# Tuning a minibinder against a GNAT family N-acetyltransferase

The binder covers a target surface made of helices, strands and adjoining loops, where leucines, methionines and tyrosines lie among polar and charged side chains. The target is a GNAT family N-acetyltransferase from the Asgard group, and the binder is a helical minibinder of 71 residues.

Target sequence: MYLPDFLKEPWMKRITIRPTQTEEIPAILEIILETYKPITALLGRTPGALDETESSLKQRMDNNELYTVLFDQEVIGTFTISYNQAHQLMEVRRVAICSEKQNRGIGSYIMLSAEHLVRLMGEKRLMIETYEDHQQLMDFYLHRGYKVFKKRVNRGNVILLMEKSLWRED

Starting binder sequence: MKKSKKIEKKAKRIFNIAHEISKKYGSKEYEEIEKKVKRVLKKFKNSKDKNKYFNRLIYHFFELIQILALQ

This is the structural model for those sequences.
């Protein structure tokens, strides 16, 4: 198991990840909207994450797709895991962390946790989508062992579809 | 695989993972998580509300991942 620098920090024991509970949905929605709103300015278009509502998140929760990240019992982040029908791969989406907790390695911990969960589900591969022009996020996934397998263009923005094999790390 | 059968397979797999890790490392933290997983698995098997107890197993699965990641 890869041990990035964030795993050496004492505060990592204060992080809890679990399936979302209904009362957490308003806080999760706020975090998603705050995380993805700046991407609109970067790309000149609205990311799909900004279309989420409490109702759509409730539906994701009811489908066992929505997870909550807490720090000392306070909601600080979220992610979703769902099956992408077009590519026949499990997919992580809606990764969001409140601004006060960003850049502390929590994103790496979220991806580690998601990868283990998807492997528990019996799946051998996991995909994500990211914008080519969002260099920091692209580098983050590259460093985690994700590789581009497809590109698509949407309104002038290149979207990278990246995937990782999960079975090698036993 | 049917939804309920798939959940039952995953629940057993969480227990097997917790047991093997506890056996291999033997620390108090792993033993405590294994005990929690065993208790929740018993409730899962005896309950009509499989989702409720499966979510508790997933919570403990993430606890296990956290301890492994900190080593």
């Amino acid at each position: 198991m890869y041990l990035p620098d964030f795993l050496k920090e004492p505060w990592m024991k204060r992080i809890t990840i679990r399936p979302t509970q209904t009362e957490e949905i308003p806080a999760i929605l706020e975090i998603i909207l705050e995380t993805y709103k700046p991407i609109t300015a970067l790309l000149g278009r609205t990311p799909g994450a900004l279309d989420e509502t409490e109702s759509s998140l409730k539906q994701r929760m009811d489908n066992n797709e929505l997870y909550t990240v807490l720090f000392d019992q306070e909601v600080i982040g979220t992610f979703t895991i769902s099956y992408n029908q077009a590519h026949q791969l499990m997919e992580v989406r809606r990764v969001a962390i409140c601004s006060e907790k960003q850049n502390r390695g929590i994103g790496s911990y979220i991806m580690l946790s998601a990868e283990h969960l998807v492997r528990l589900m019996g799946e051998k591969r996991l995909m994500i989508e990211t914008y080519e022009d969002h260099q920091q996020l692209m580098d983050f996934y590259l460093h985690r062992g994700y590789k581009v397998f497809k590109k698509r263009v949407n309104r002038g923005n290149v979207i990278l579809l990246m995937e990782k094999s999960l079975w090698r790390e036993d | 695989m049917k939804k309920s059968k798939k959940i039952e397979k995953k629940a057993k797999r969480i227990f097997n993972i917790a047991h093997e890790i506890s056996k291999k490392y033997g620390s108090k933290e792993y033993e405590e998580i294994e005990k929690k997983v065993k208790r929740v698995l018993k409730k899962f098997k005896n309950s009509k509300d499989k989702n409720k107890y499966f979510n508790r197993l997933i919570y403990h699965f993430f606890e296990l991942i956290q301890i492994l990641a900190l080593q």

All structures and binding outcomes here are computed, not measured. Each variant adds mutations to the baseline, the best binder so far, and is compared with it.

## I to N at position 14, F to M at position 62

Binder I14, in helix 1, touches target L120. Binder F62, in helix 3, sits against target I17, R18, Y67, S113 and L117. Does this variant weaken or strengthen the association?

Result: It is predicted to weaken it greatly, and the baseline stays.

No reliable bound arrangement emerges. Losing either the aromatic ring or the nonpolar isoleucine could be responsible.

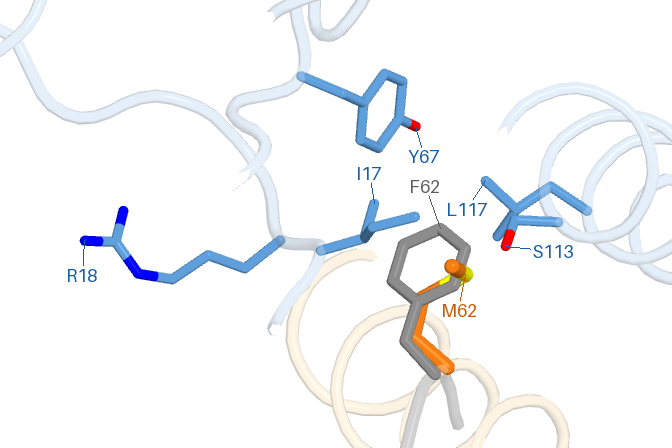
F to M at position 62, with the old side chain gray, the new one orange, and target I17, R18, Y67, S113 and L117 blue. Only one of the repeated predictions is pictured each time, with dashes for its possible hydrogen bonds; the text follows the consensus of the predictions, so the two can differ.

## F to S at position 61, F to R at position 62

Binder F61 lies against target H116, L117 and L120, beside the patch that binder F62 covers. Is this variant worth synthesizing for tighter binding?

Result: No, it is expected to bind far worse.

The binder cannot be placed with confidence. A small polar group and a charge probably make poor substitutes for rings covering leucines.

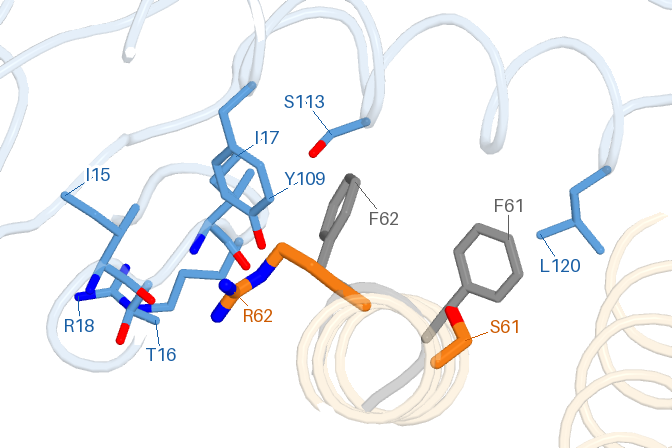
F to S at position 61 and F to R at position 62, overlaid on the baseline's pose near target I17, R18, S113 and L120.

## F to L at position 62, I to N at position 65

Binder F62 spans strand and helix residues of the target, while binder I65, a turn along, touches target H116. Does this variant enhance binding?

Result: No, it reduces predicted binding.

Binder N65 hydrogen-bonds to target S113 and H116, but L62 keeps only target I17 and L117. The new bonds apparently cannot make up for the lost packing.

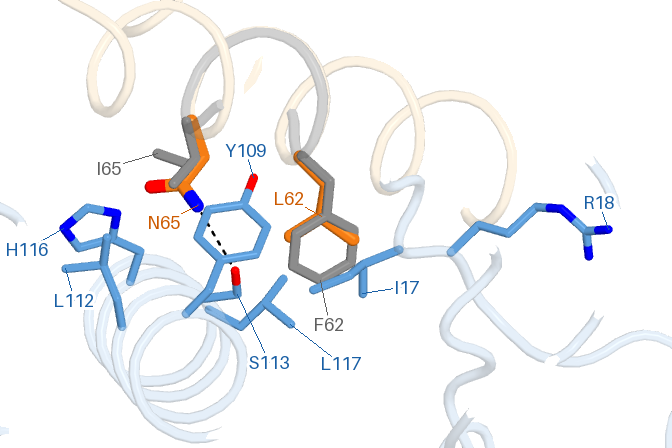
F to L at position 62 and I to N at position 65, near target I17, S113, H116 and L117.

## K to E at position 10, F to K at position 62

Binder K10, in helix 1, grazes target L120 and M121, and binder F62 covers the patch around target I17 and L117. What consequence do these mutations have?

Result: Modelled binding becomes much weaker.

No dependable complex is found. Burying a lysine's charge is a plausible cause, though the charge reversal at position 10 may contribute.

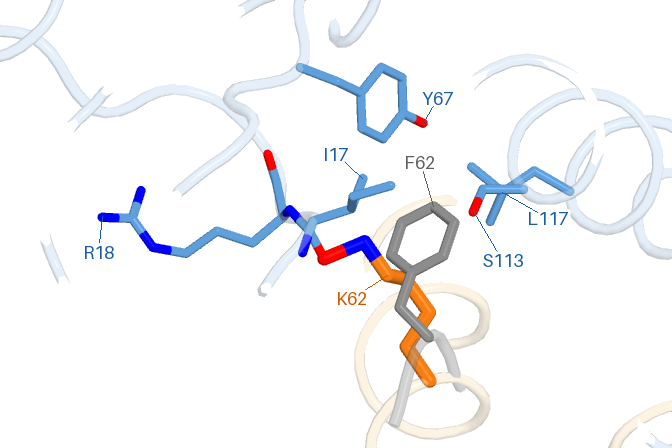
F to K at position 62, near target I17, R18, Y67, S113 and L117.

## I to V at position 17, F to Y at position 61

The binder's own I17, in helix 1, only brushes target L120. Binder F61 meets target H116, L117 and L120. Does this variant gain or lose affinity?

Result: Neither; predicted affinity is about the same, and the baseline stays.

Binder V17 packs against target L120. Y61 keeps the ring's contacts and hydrogen-bonds to the backbone of target H116, suggesting that either aromatic fits here.

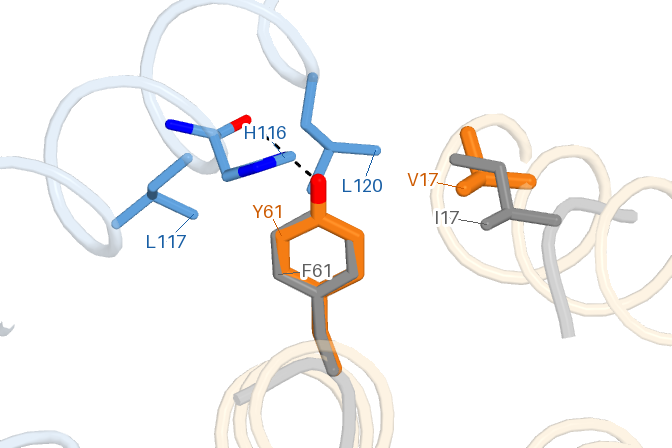
I to V at position 17 and F to Y at position 61, near target H116, L117 and L120.

## I to W at position 7, K to W at position 10

In helix 1, binder I7 has no consistent target contact, and K10 hardly reaches target L120 and M121. Would these mutations disrupt binding?

Result: No, they greatly enhance predicted binding, and both enter the baseline.

Binder W7 rests on target N64, and W10 on target M121. Binder K3 and N51 also gain hydrogen bonds to target N64. The large rings probably extend the interface along helix 1, though their contributions cannot be separated.

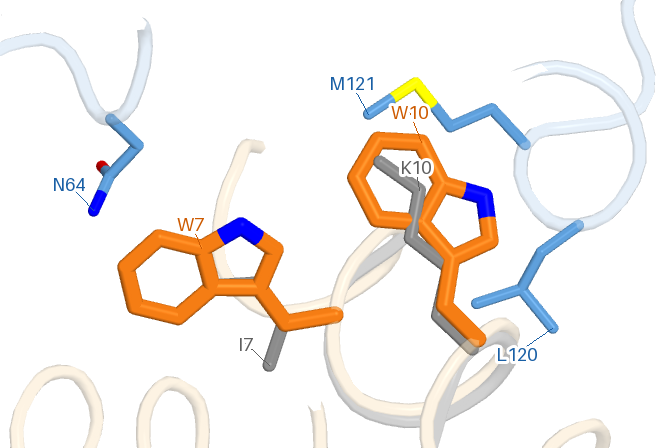
I to W at position 7 and K to W at position 10, near target N64, L120 and M121.

## W to Y at position 10, I to F at position 65

In this baseline, binder W10 touches target M121, and I65 touches target M1 and H116. Does this variant weaken or strengthen the association?

Result: It weakens the computed association and is set aside.

Binder Y10 retains target M121, and F65 adds target Y109, L112 and S113, while binder K3 loses its bond to target N64. These contacts do not clearly explain the decline.

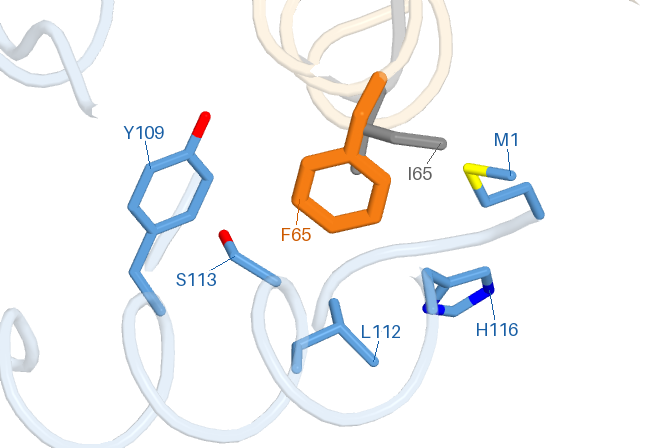
I to F at position 65, near target M1, Y109, L112, S113 and H116.

## F to V at position 62, L to I at position 70

Binder F62 reaches target I17, R18, Y67, S113 and L117. Binder L70, late in helix 3, touches target M12 and K13. Is this variant worth making for tighter binding?

Result: No, it is predicted to bind far worse.

Binder V62 reaches only target I17, and I70 only target K13. Valine is probably too small to replace the ring, and both new residues branch near the backbone, which helices tend to disfavor.

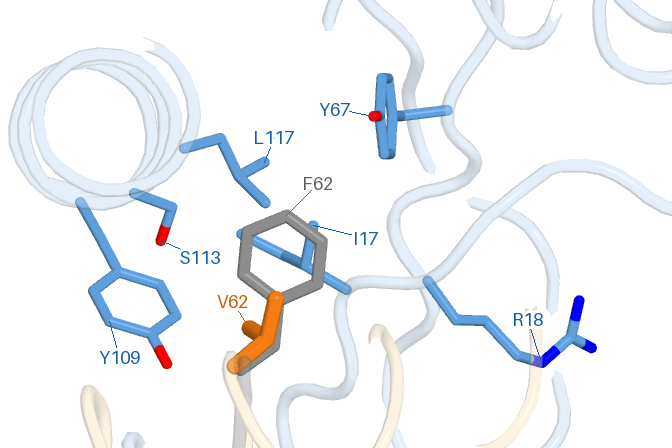
F to V at position 62, near target I17, R18, Y67, S113 and L117.

## N to V at position 55, Q to E at position 66

In helix 3, binder N55 touches target P19. Binder Q66 hydrogen-bonds to the backbone of target M12 and I15 and lies against target K13 and Y109. Does this variant enhance binding?

Result: No, it sharply reduces predicted binding.

The binder finds no convincing placement. Glutamate cannot donate hydrogen bonds as glutamine does, which may explain this, although the valine could share the blame.

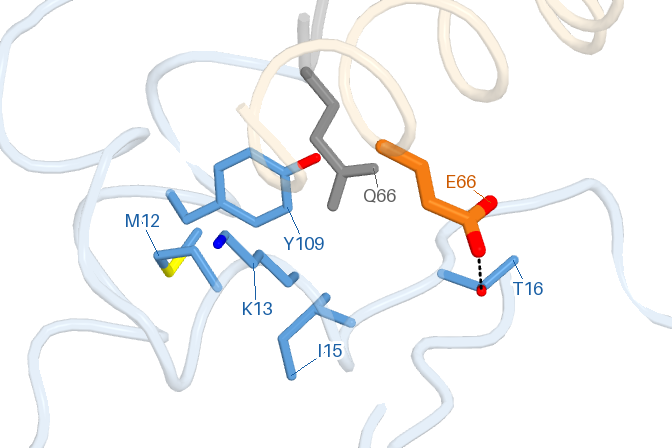
Q to E at position 66, near target M12, K13, I15 and Y109.

## K to E at position 3, I to M at position 14

In helix 1, binder K3 hydrogen-bonds to target N64, and I14 touches target L120. What do these mutations do to binding?

Result: Computed binding becomes much weaker.

Binder E3 makes no lasting contact, while M14 still meets target L120. Binder F62 loses target L117, and I65 loses target M1, hinting that changes in helix 1 disturb how helix 3 sits.

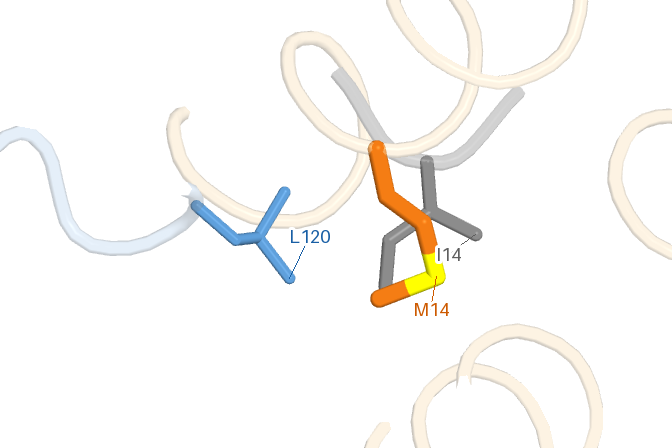
I to M at position 14, beside target L120.

## F to N at position 61, Q to M at position 71

Binder F61 covers target H116, L117 and L120. Q71, the binder's last residue, hydrogen-bonds through its backbone to target K8. Does this variant gain or lose affinity?

Result: It loses a great deal of predicted affinity.

The bound arrangement becomes uncertain. A small amide probably covers the target's leucines poorly, though that mutation is not tested alone.

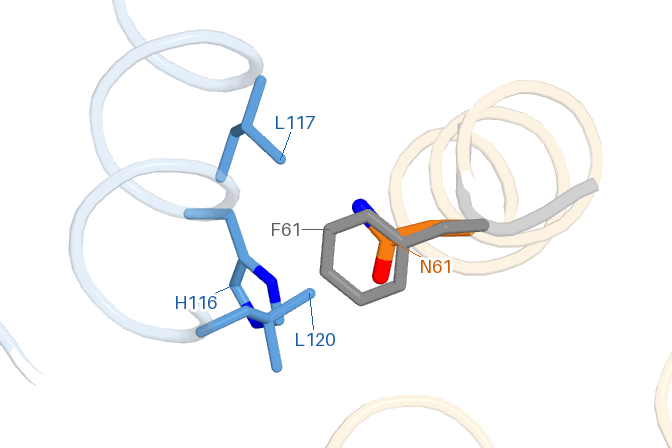
F to N at position 61, near target H116, L117 and L120.

## F to V at position 61, A to V at position 69

Binder F61 rests on target H116, L117 and L120, and A69, two turns along, touches target L3. Would these mutations disrupt binding?

Result: Yes, modelled binding is severely disrupted.

Binder V61 merely skims target L117 and L120, and V69 shifts to target Y109 and L112. Binder R13 loses its hydrogen bond to the backbone of target L120. Shrinking one side chain while enlarging another may tilt the binder.

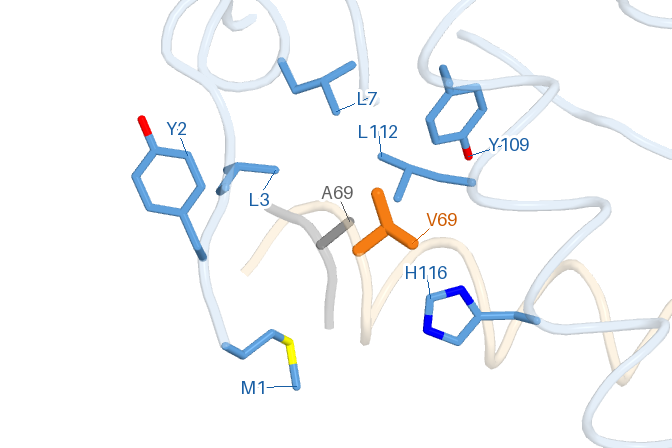
A to V at position 69, near target L3, Y109 and L112.

## A to F at position 69, Q to V at position 71

Binder A69 sits against target L3, and the backbone of Q71 bonds to target K8. Does this variant weaken or strengthen the association?

Result: It is expected to weaken it.

Binder F69 trades target L3 for M1, L7, L112 and H116, and V71 has no stable contact. The bulky ring may displace the binder's tail.

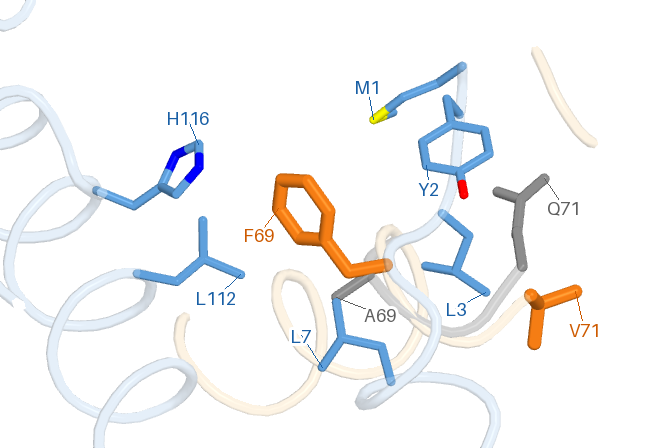
A to F at position 69 and Q to V at position 71, near target M1, L3, L7, L112 and H116.

## W to I at position 10, Y to S at position 59

Binder W10 touches target M121, and Y59, in helix 3, lies on target T16 and R18. Is this variant worth synthesizing for tighter binding?

Result: Yes, likely so. Predicted binding improves, and both mutations join the baseline.

Binder I10 meets both target L120 and M121, and I58 gains target L117. Binder S59 only grazes target I17, R18 and P19. Isoleucine may fit the nonpolar patch better, or removing tyrosine may let helix 3 settle.

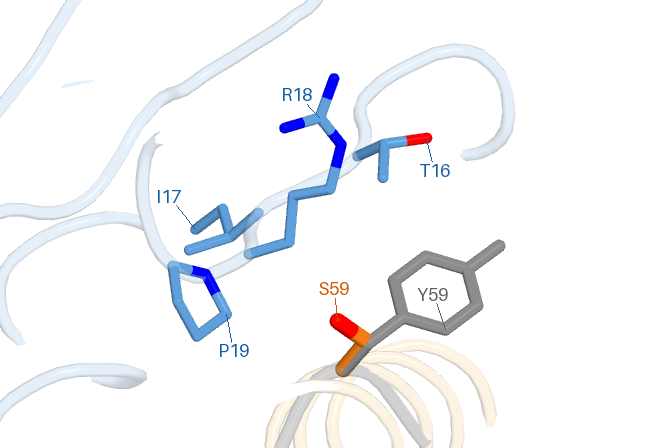
Y to S at position 59, near target T16, I17, R18 and P19.

## K to R at position 3, I to F at position 65

Binder K3 now scarcely reaches target N64, while I65 touches target M1 and H116. Does this variant enhance binding?

Result: No, predicted binding is essentially unaltered, and the baseline stays.

Binder R3 hydrogen-bonds to target N64, and F65 adds target Y109, L112 and S113. Losses may offset these gains, including a backbone hydrogen bond between binder A69 and target L3.

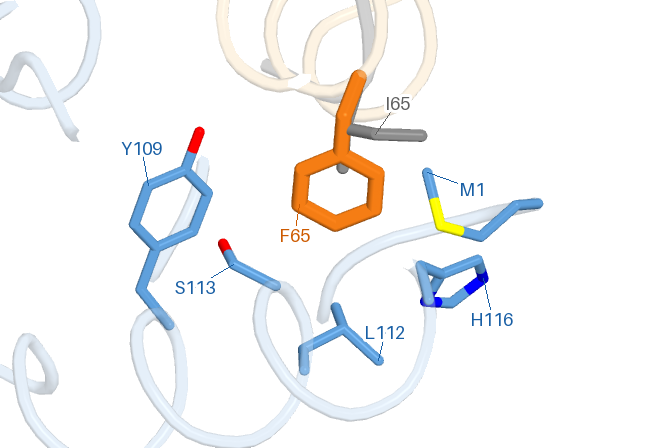
I to F at position 65, among target M1, Y109, L112, S113 and H116.

## N to S at position 55, I to F at position 65

Binder N55 rests on target P19, and I65 on target M1 and H116. What consequence does this pairing have?

Result: Little or none for computed binding, so neither mutation is kept.

Binder S55 retains target P19, and F65 again spreads farther. However, binder F62 loses target R18 and Q66 loses target Y109, so the ring may gain contacts at its neighbors' expense.

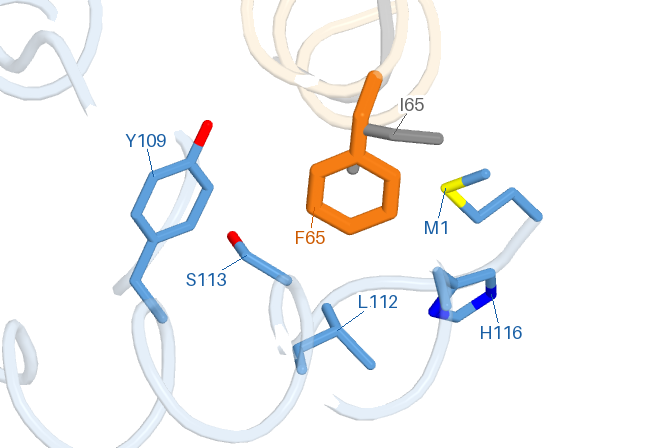
I to F at position 65, with target M1, Y109, L112, S113 and H116.

## I to W at position 10, N to S at position 55

Binder I10 touches target L120 and M121, and N55 touches target P19. Does this variant gain or lose affinity?

Result: It loses predicted affinity, and the baseline stays.

Binder W10 keeps only target M121, while S55 still meets target P19. Since S55 appears tolerated in the previous variant, tryptophan is the likelier cause.

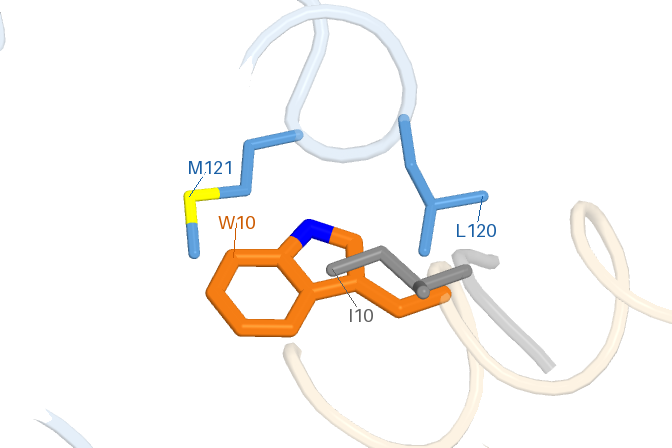
I to W at position 10, near target L120 and M121.

## The final design and what the target wants

The best design carries I to W at position 7, K to I at position 10 and Y to S at position 59. It is predicted to bind far better than the start, with a confidently modelled interface.

Final binder sequence: MKKSKKWEKIAKRIFNIAHEISKKYGSKEYEEIEKKVKRVLKKFKNSKDKNKYFNRLISHFFELIQILALQ

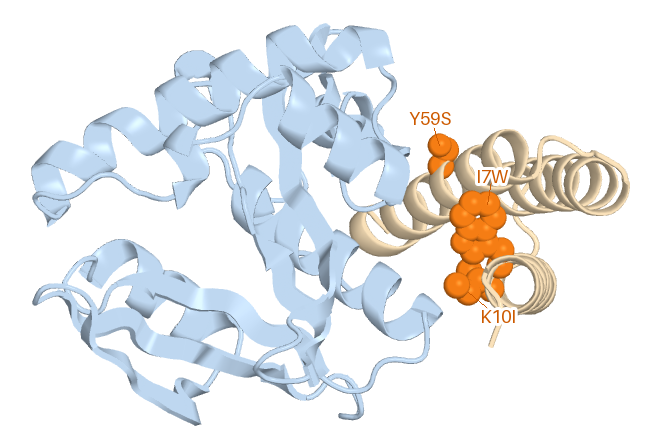
The final complex, with the target pale blue, the binder pale orange and side chains that differ from the start as orange spheres.

The predictions favor an aromatic core on binder helix 3: phenylalanine at position 62 against target I17, Y67 and L117, and phenylalanine or tyrosine at position 61 against target H116 and L120. They also favor keeping glutamine at position 66 to hydrogen-bond with the target's backbone.

On helix 1, they favor tryptophan at position 7 against target N64, and isoleucines at positions 10 and 14 around target L120. A small serine suffices at position 59 of helix 3.

Because the mutations come in pairs, these preferences are inferences. The predictions argue against nonaromatic residues at positions 61 and 62, glutamate at 3 or 66, and added bulk at 69. Phenylalanine at position 65 touches more of the target but brings no predicted gain in any pairing tried.